# Side-chain changes in a minibinder against an Actinomycetota nitroreductase

Target, a nitroreductase from Actinomycetota: MAGGRARLPPRWFVVTAWHVHRRIVKASGGRKGLWAPRPKKWGALRLTTVGRQSGEPRSVILGYYEDGPNLVSMAMNGWGAAEPAWWLNLQADPKAVVELAGGIRREVLGRAAVGEERDRLWQRWRELDQNLDDYAARRPQETAVVVLEPRAVAE

Starting binder, 89 residues: DPFLKGVNWHPAFYIVFRALDALENPDYSIEEIEEVHLFLSVILGEYIPNPDGPPDAGLSEGEKKEAEDYAKYAKEILIRLKKAIKAKQ

Predicted starting complex, target first:
């Protein structure tokens, strides 16, 4: 498919899906709505960051894939122009918690991938999203490839 | 489905992509298919106009038509998911 011809879902549908997904994950205590990646299919995790203005925990559901011990997502905000709040929060305080399927919680540090790492991870995301470049080009700024690294919690 | 080929859904649509994978992949359990059916059912319930539900939030005519097309497609997916659940019982 040529760039610039890919359709985006209507924004209202995207926002509704976000609200419903978040509510189901919360109501089920994480037992529904999170899943591990499958071959050529991304998974869903819940990320909790510290709100940069409020200091309060803020949660979001993100698509992700695995890169060795790391979890990888994109700061795309549904391909809207604004930076997502969770990425702004991570830039202010990179410590975060990830909830995965099966009730697994992990402490992570969030960072942007740069250089060769970014290029490699972007290419892997293309395998999941053939219109990735076209969607990213709609945003006024480069879309961050966000790496969530496991961190050791002090004994 | 030609509508889905070449259209890359937003990541918040992981539920839709999971639903389509569940329709094609026999390794999904009944419970997993029921979960996806529930998610799509709730999304459509919050979208579909309802006298007691939320208003259309000032959508343009073009946005309303596109929304109706997406809702129709999601209803078709729900029908197929229900058939898949029955086939596994």
């Amino acid at each position: 498919m040529a760039g610039g011809r890919a359709r985006l879902p209507p924004r209202w549908f995207v926002v509704t899906a976000w609200h419903v997904h978040r509510r189901i994950v919360k109501a089920s205590g994480g037992r529904k709505g999170l899943w591990a990646p499958r071959p050529k299919k991304w998974g869903a995790l819940r990320l909790t960051t510290v709100g940069r203005q409020s200091g309060e925990p803020r949660s979001v559901i993100l698509g992700y894939y695995e890169d060795g011990p790391n979890l990888v997502s994109m700061a795309m905000n549904g391909w809207g122009a604004a930076e997502p709040a969770w990425w702004l929060n991570l830039q202010a305080d990179p410590k975060a918690v990830v909830e995965l399927a099966g009730g697994i919680r992990r402490e992570v540090l969030g960072r942007a991938a740069v250089g060769e790492e970014r290029d490699r991870l972007w290419q892997r995301w293309r395998e999941l999203d053939q219109n990735l470049d076209d969607y990213a080009a709609r945003r006024p700024q480069e879309t961050a490839v966000v790496v969530l690294e496991p961190r050791a919690v002090a004994e | 489905d030609p509508f889905l080929k070449g259209v890359n859904w937003h990541p918040a649509f992981y539920i839709v992509f999971r639903a389509l994978d569940a329709l094609e992949n026999p390794d999904y359990s009944i419970e997993e298919i029921e979960e996806v059916h529930l998610f799509l059912s709730v999304i459509l319930g919050e979208y579909i106009p309802n006298p007691d539900g939320p208003p259309d939030a000032g959508l343009s005519e073009g946005e309303k038509k596109e929304a109706e097309d997406y809702a129709k497609y999601a209803k078709e997916i729900l029908i197929r998911l229900k058939k898949a659940i029955k086939a596994k019982q």

The site on the target includes a helix bearing the nonpolar W12, F13, V14, A17, W18, V20 and I24, along with R11, H21 and R23. A loop running from target R31 to W42 adds basic residues, tryptophans and backbone groups, while target G63, M76 and W125 line the site elsewhere.

All structures and effects described here come from computation, not from experiment. The starting binder, which cannot be placed reliably on the target, is the first running best.

## E35I

Following E35I, the complex shows impaired predicted binding. The change replaces a carboxylate in binder helix 2 with a branched hydrocarbon. Neither design has a dependable pose, so contacts cannot explain the loss.

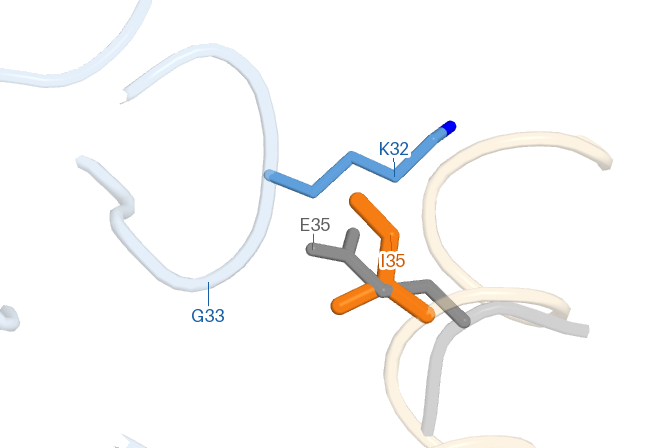
E35I is shown with the old side chain in gray, the new one in orange, and target K32 and G33 in blue. These views use one predicted model apiece and draw its polar contacts as dashes; the text goes by what most predictions agree on, which may be fewer bonds.

## P11S/V42Y/Y70A

When P11S/V42Y/Y70A goes into the binder, predicted affinity falls. Binder helix 1 loses a rigid proline, helix 2 gains an aromatic ring and helix 3 loses one. The placement remains uncertain, and no single change can be blamed.

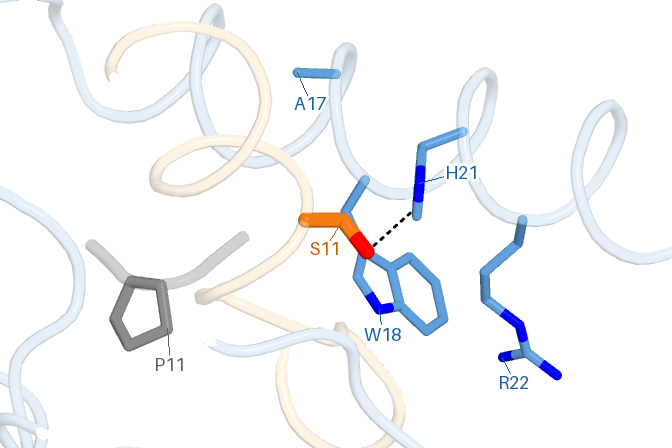
P11S is shown near target A17, W18, H21 and R22, with the old binder laid onto the new pose.

## H10I/E66F/A67I

H10I/E66F/A67I likely makes a looser binder than the running best. All three changes add hydrophobic surface, one in binder helix 1 and two in helix 3, but no well-defined complex results.

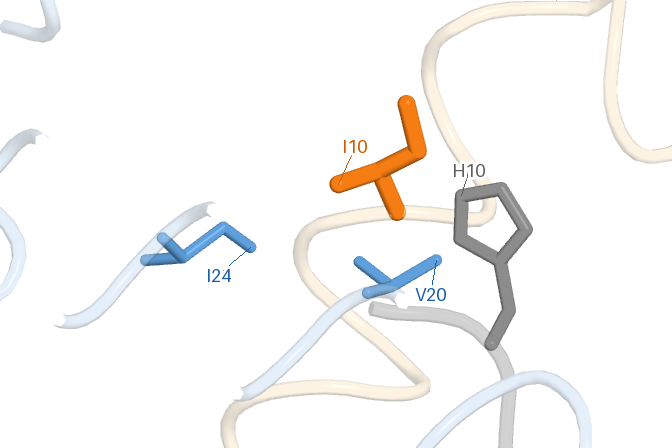
H10I is shown near target V20 and I24, with the old binder laid onto the new pose.

## V7R

For V7R, predicted binding moves in neither direction. A binder loop takes a long, positive side chain in place of a small nonpolar one. The pose stays unresolved, and the change is not kept.

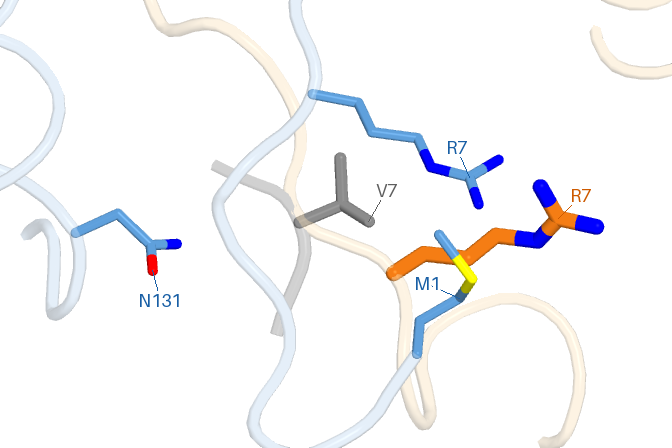
V7R is shown with target M1, R7 and N131.

## I15K

The I15K substitution reduces predicted affinity. A charge may disrupt a nonpolar face of binder helix 1, although no trustworthy contacts are available to confirm this.

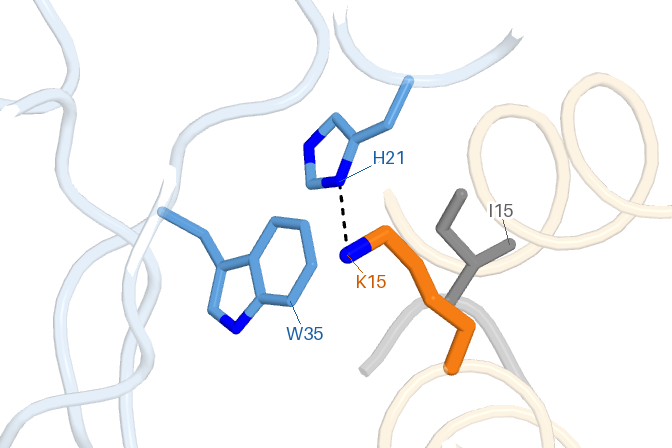
I15K is shown with target H21 and W35.

## F39R

If the binder undergoes F39R, its complex is expected to form less readily. Again a charge replaces a hydrophobic group, now in binder helix 2, and the docking is too uncertain to interpret. The starting sequence remains the running best.

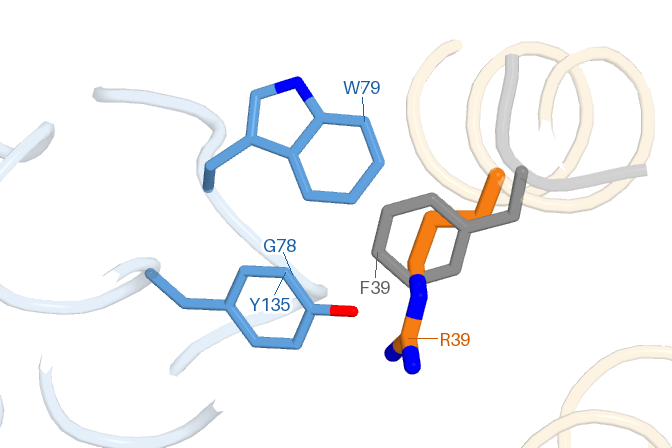
F39R is shown near target G78, W79 and Y135, with the old binder laid onto the new pose.

## W9V

Following W9V, the complex shows greatly improved predicted binding, and a well-defined pose appears. V9, in binder helix 1, packs against target M74, M76 and W125, while its backbone hydrogen-bonds to that of target G63. Because this bond needs close approach of the main chains, a reasonable inference is that the bulky indole keeps the helix from seating. This variant becomes the running best.

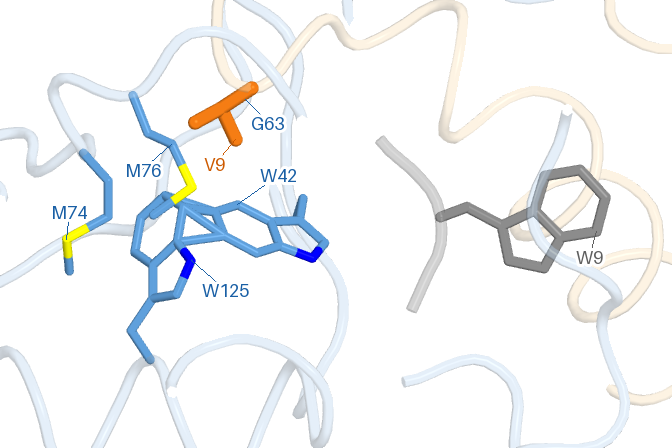
W9V is shown among target W42, G63, M74, M76 and W125, with the old binder laid onto the new pose.

## G6W/E63F/Y73K

With G6W/E63F/Y73K in the binder, predicted affinity falls sharply and the defined pose is lost. Beforehand, binder loop residue G6 grazes target W18 and N77. In binder helix 3, E63 has no lasting contact, while Y73 lies against target R7 and hydrogen-bonds to its backbone. Crowding at position 6 or loss of the tyrosine could be responsible.

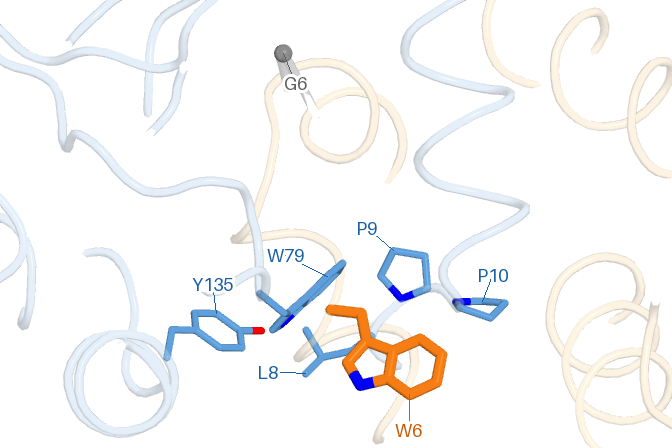
G6W is shown near target L8, P9, P10, W79 and Y135, with the variant laid onto the earlier pose.

## N8V/A12L/E35T

N8V/A12L/E35T likely makes a far looser binder than the running best. Binder loop position 8 goes from brushing target M76, N77 and G78 to packing against target L62 and W86. In helix 1, L12 meets target A17 and H21, as alanine does. T35 touches target W35 but gives up the glutamate's contact with target K32 and its hydrogen bond to the G33 backbone. New contacts from binder F17 and R18 evidently do not compensate, and the individual effects cannot be separated.

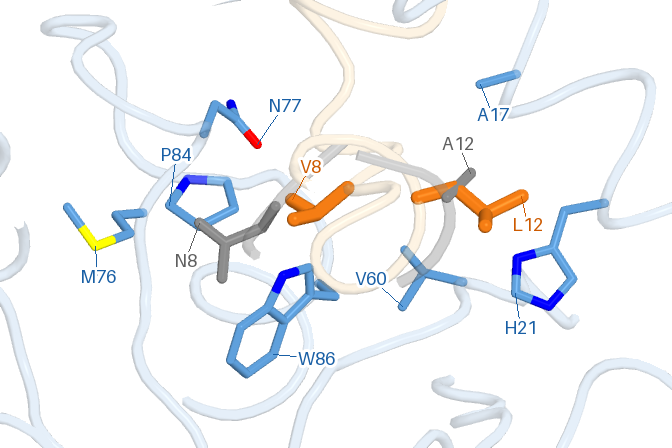
N8V and A12L are shown with target residues including A17, H21, M76, N77 and W86.

## A12Y/Y28E/A74V

For A12Y/Y28E/A74V, the direction of predicted binding is steeply downward, and no reliable pose survives. In the running best, binder A12 fits against target A17 and H21, loop residue Y28 rests on target R38, and A74 in helix 3 skims target F13. Tyrosine may be too large for position 12, though it is not tested alone.

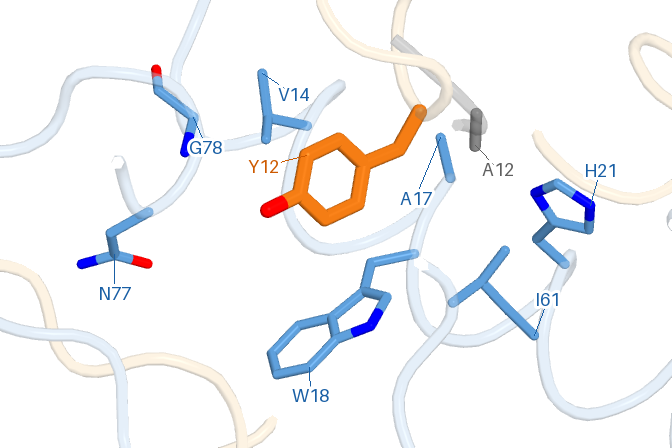
A12Y is shown with target residues including V14, A17, W18 and H21.

## D56N

The D56N substitution enhances predicted affinity and joins W9V in the running best. The aspartate, in a binder loop, has no steady partner, and asparagine only brushes target W12, so local contacts explain little. Elsewhere, binder F3, F39 and I43 gain packing against target V14, V20 and T16, respectively. Binder E35 and F39 lose their contacts with target G33, and binder Y47 leaves target F13. The benefit may come from this resettling along the target helix.

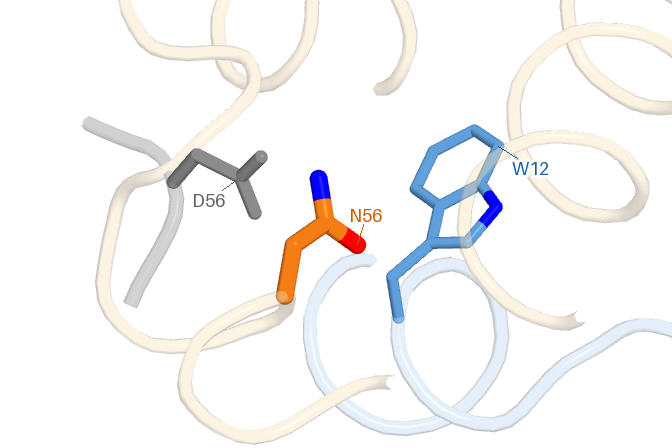
D56N is shown beside target W12, with the old binder laid onto the new pose.

## F17S/F39L/A74I

If the binder undergoes F17S/F39L/A74I, its complex is expected to form more readily. Two binder positions without steady contacts acquire them: S17 in helix 1 hydrogen-bonds to target K41, and I74 reaches target F13. L39 keeps the phenylalanine's contacts with target H21 and I24 while trading V20 for W35.

The pose also shifts, bringing binder N8 and P11 onto target W18 and replacing binder F3 with L4 at target V14. Both the new polar bond and the aliphatic packing may contribute. All three changes enter the running best.

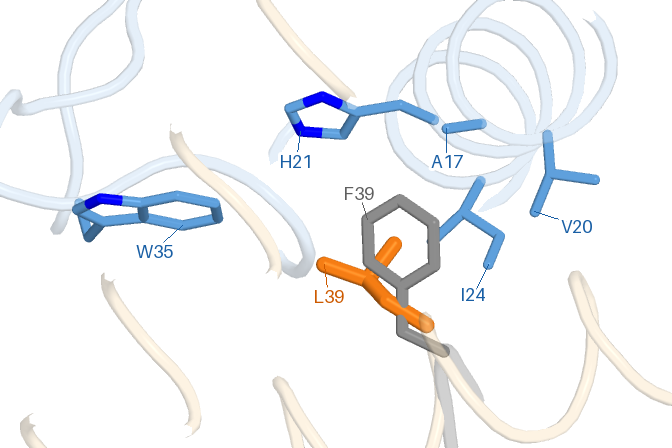
F39L is shown with target A17, V20, H21, I24 and W35.

## D27K/I43M/Y47D

Following D27K/I43M/Y47D, predicted binding is severely impaired and the placement becomes uncertain. Before the changes, binder helix 2 sets I43 among target F13, T16, A17 and V20, and Y47 against target W12. Binder loop residue D27 lightly touches target R38. Methionine may fit less snugly, aspartate is a poor partner for an indole face, and lysine may repel the arginine. Any of these could account for the loss.

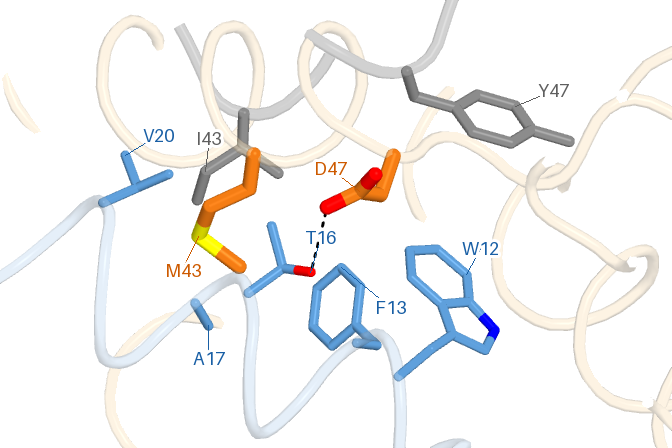
I43M and Y47D are shown with target W12, F13, T16, A17 and V20.

## E35N

When E35N goes into the binder, predicted affinity holds. Asparagine loses the packing against target K32 but hydrogen-bonds to the backbone of both G33 and L34, and binder R18 and L38 gain contacts. The running best, in which E35 again bonds to target G33, is retained. Taken with E35I and the variant containing E35T, this suggests that a polar group able to reach the target loop matters more than charge.

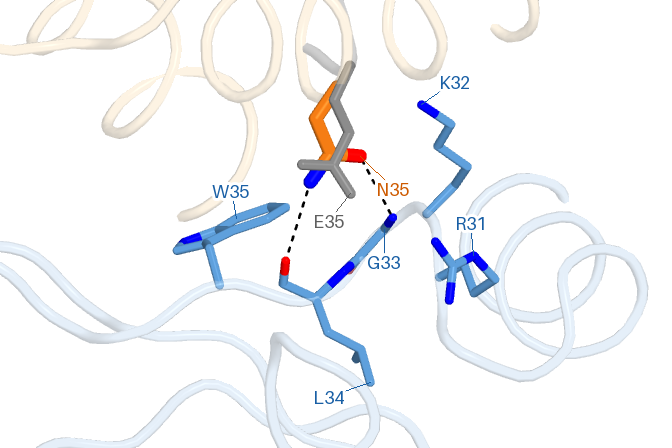
E35N is shown beside target R31, K32, G33, L34 and W35.

## D1Y

D1Y likely makes the binder neither tighter nor looser, and it is not kept. The terminal aspartate forms a salt bridge with target R11, whereas tyrosine finds no stable partner. Binder L4 and V7 also lose target V14, and binder F13 loses target W42. The contacts do not explain why these losses are tolerated.

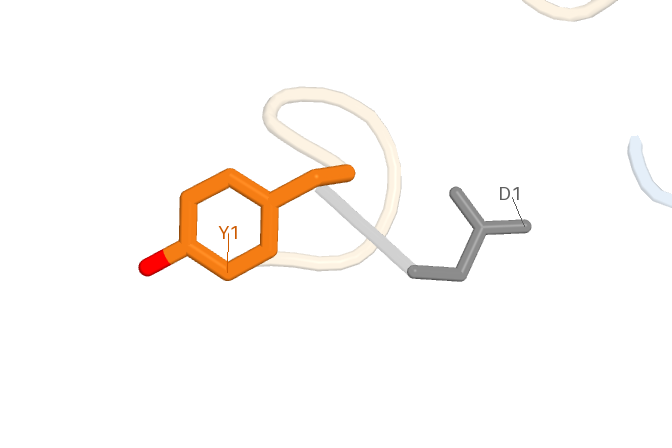
D1Y is shown with the old binder laid onto the new pose and no target residue close enough to draw.

## W9V/F17S/F39L/D56N/A74I

The best design overall combines these five changes and is predicted to bind far better than the start, with a well-defined interface.

Its sequence: DPFLKGVNVHPAFYIVSRALDALENPDYSIEEIEEVHLLLSVILGEYIPNPDGPPNAGLSEGEKKEAEDYAKYIKEILIRLKKAIKAKQ

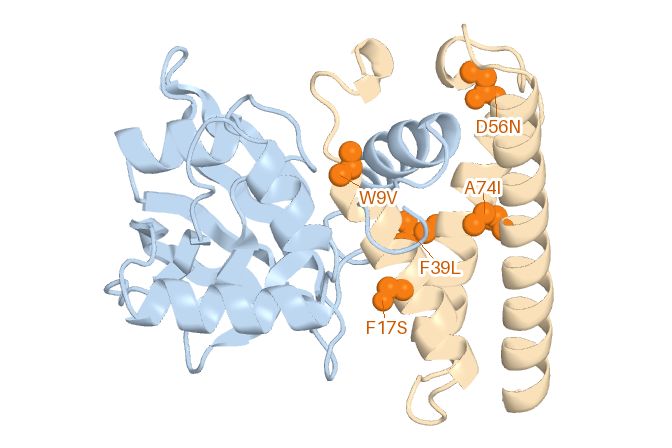
The whole complex shows the target in pale blue, the binder in pale orange, and side chains that differ from the start as orange spheres.

## What the target wants from a binder

The predictions favor nonpolar coverage of the target helix. Binder A12, V16, L40, I43, Y70 and I74 surround target F13, binder L39 and V42 cover target I24, and binder Y47 meets target W12. Binder H10, F13 and Y14 place their rings against target W42. The clearest single preference is for compact valine over tryptophan at binder position 9, which in the final pose contacts target L8, V14 and N77.

Around this core, the favored design is polar. Binder S17 bonds to target K41, binder Y28 and E32 to target R38, and binder E46 to target R23. Binder position 35 accepts glutamate or asparagine, and position 56 does better with asparagine than aspartate.

The predictions disfavor isoleucine at binder position 35 and positive charges at 15 and 39, at least in the starting sequence. Less certainly, because the evidence comes from combined changes, they advise against bulk at binder positions 6 and 12 and against disturbing I43 and Y47.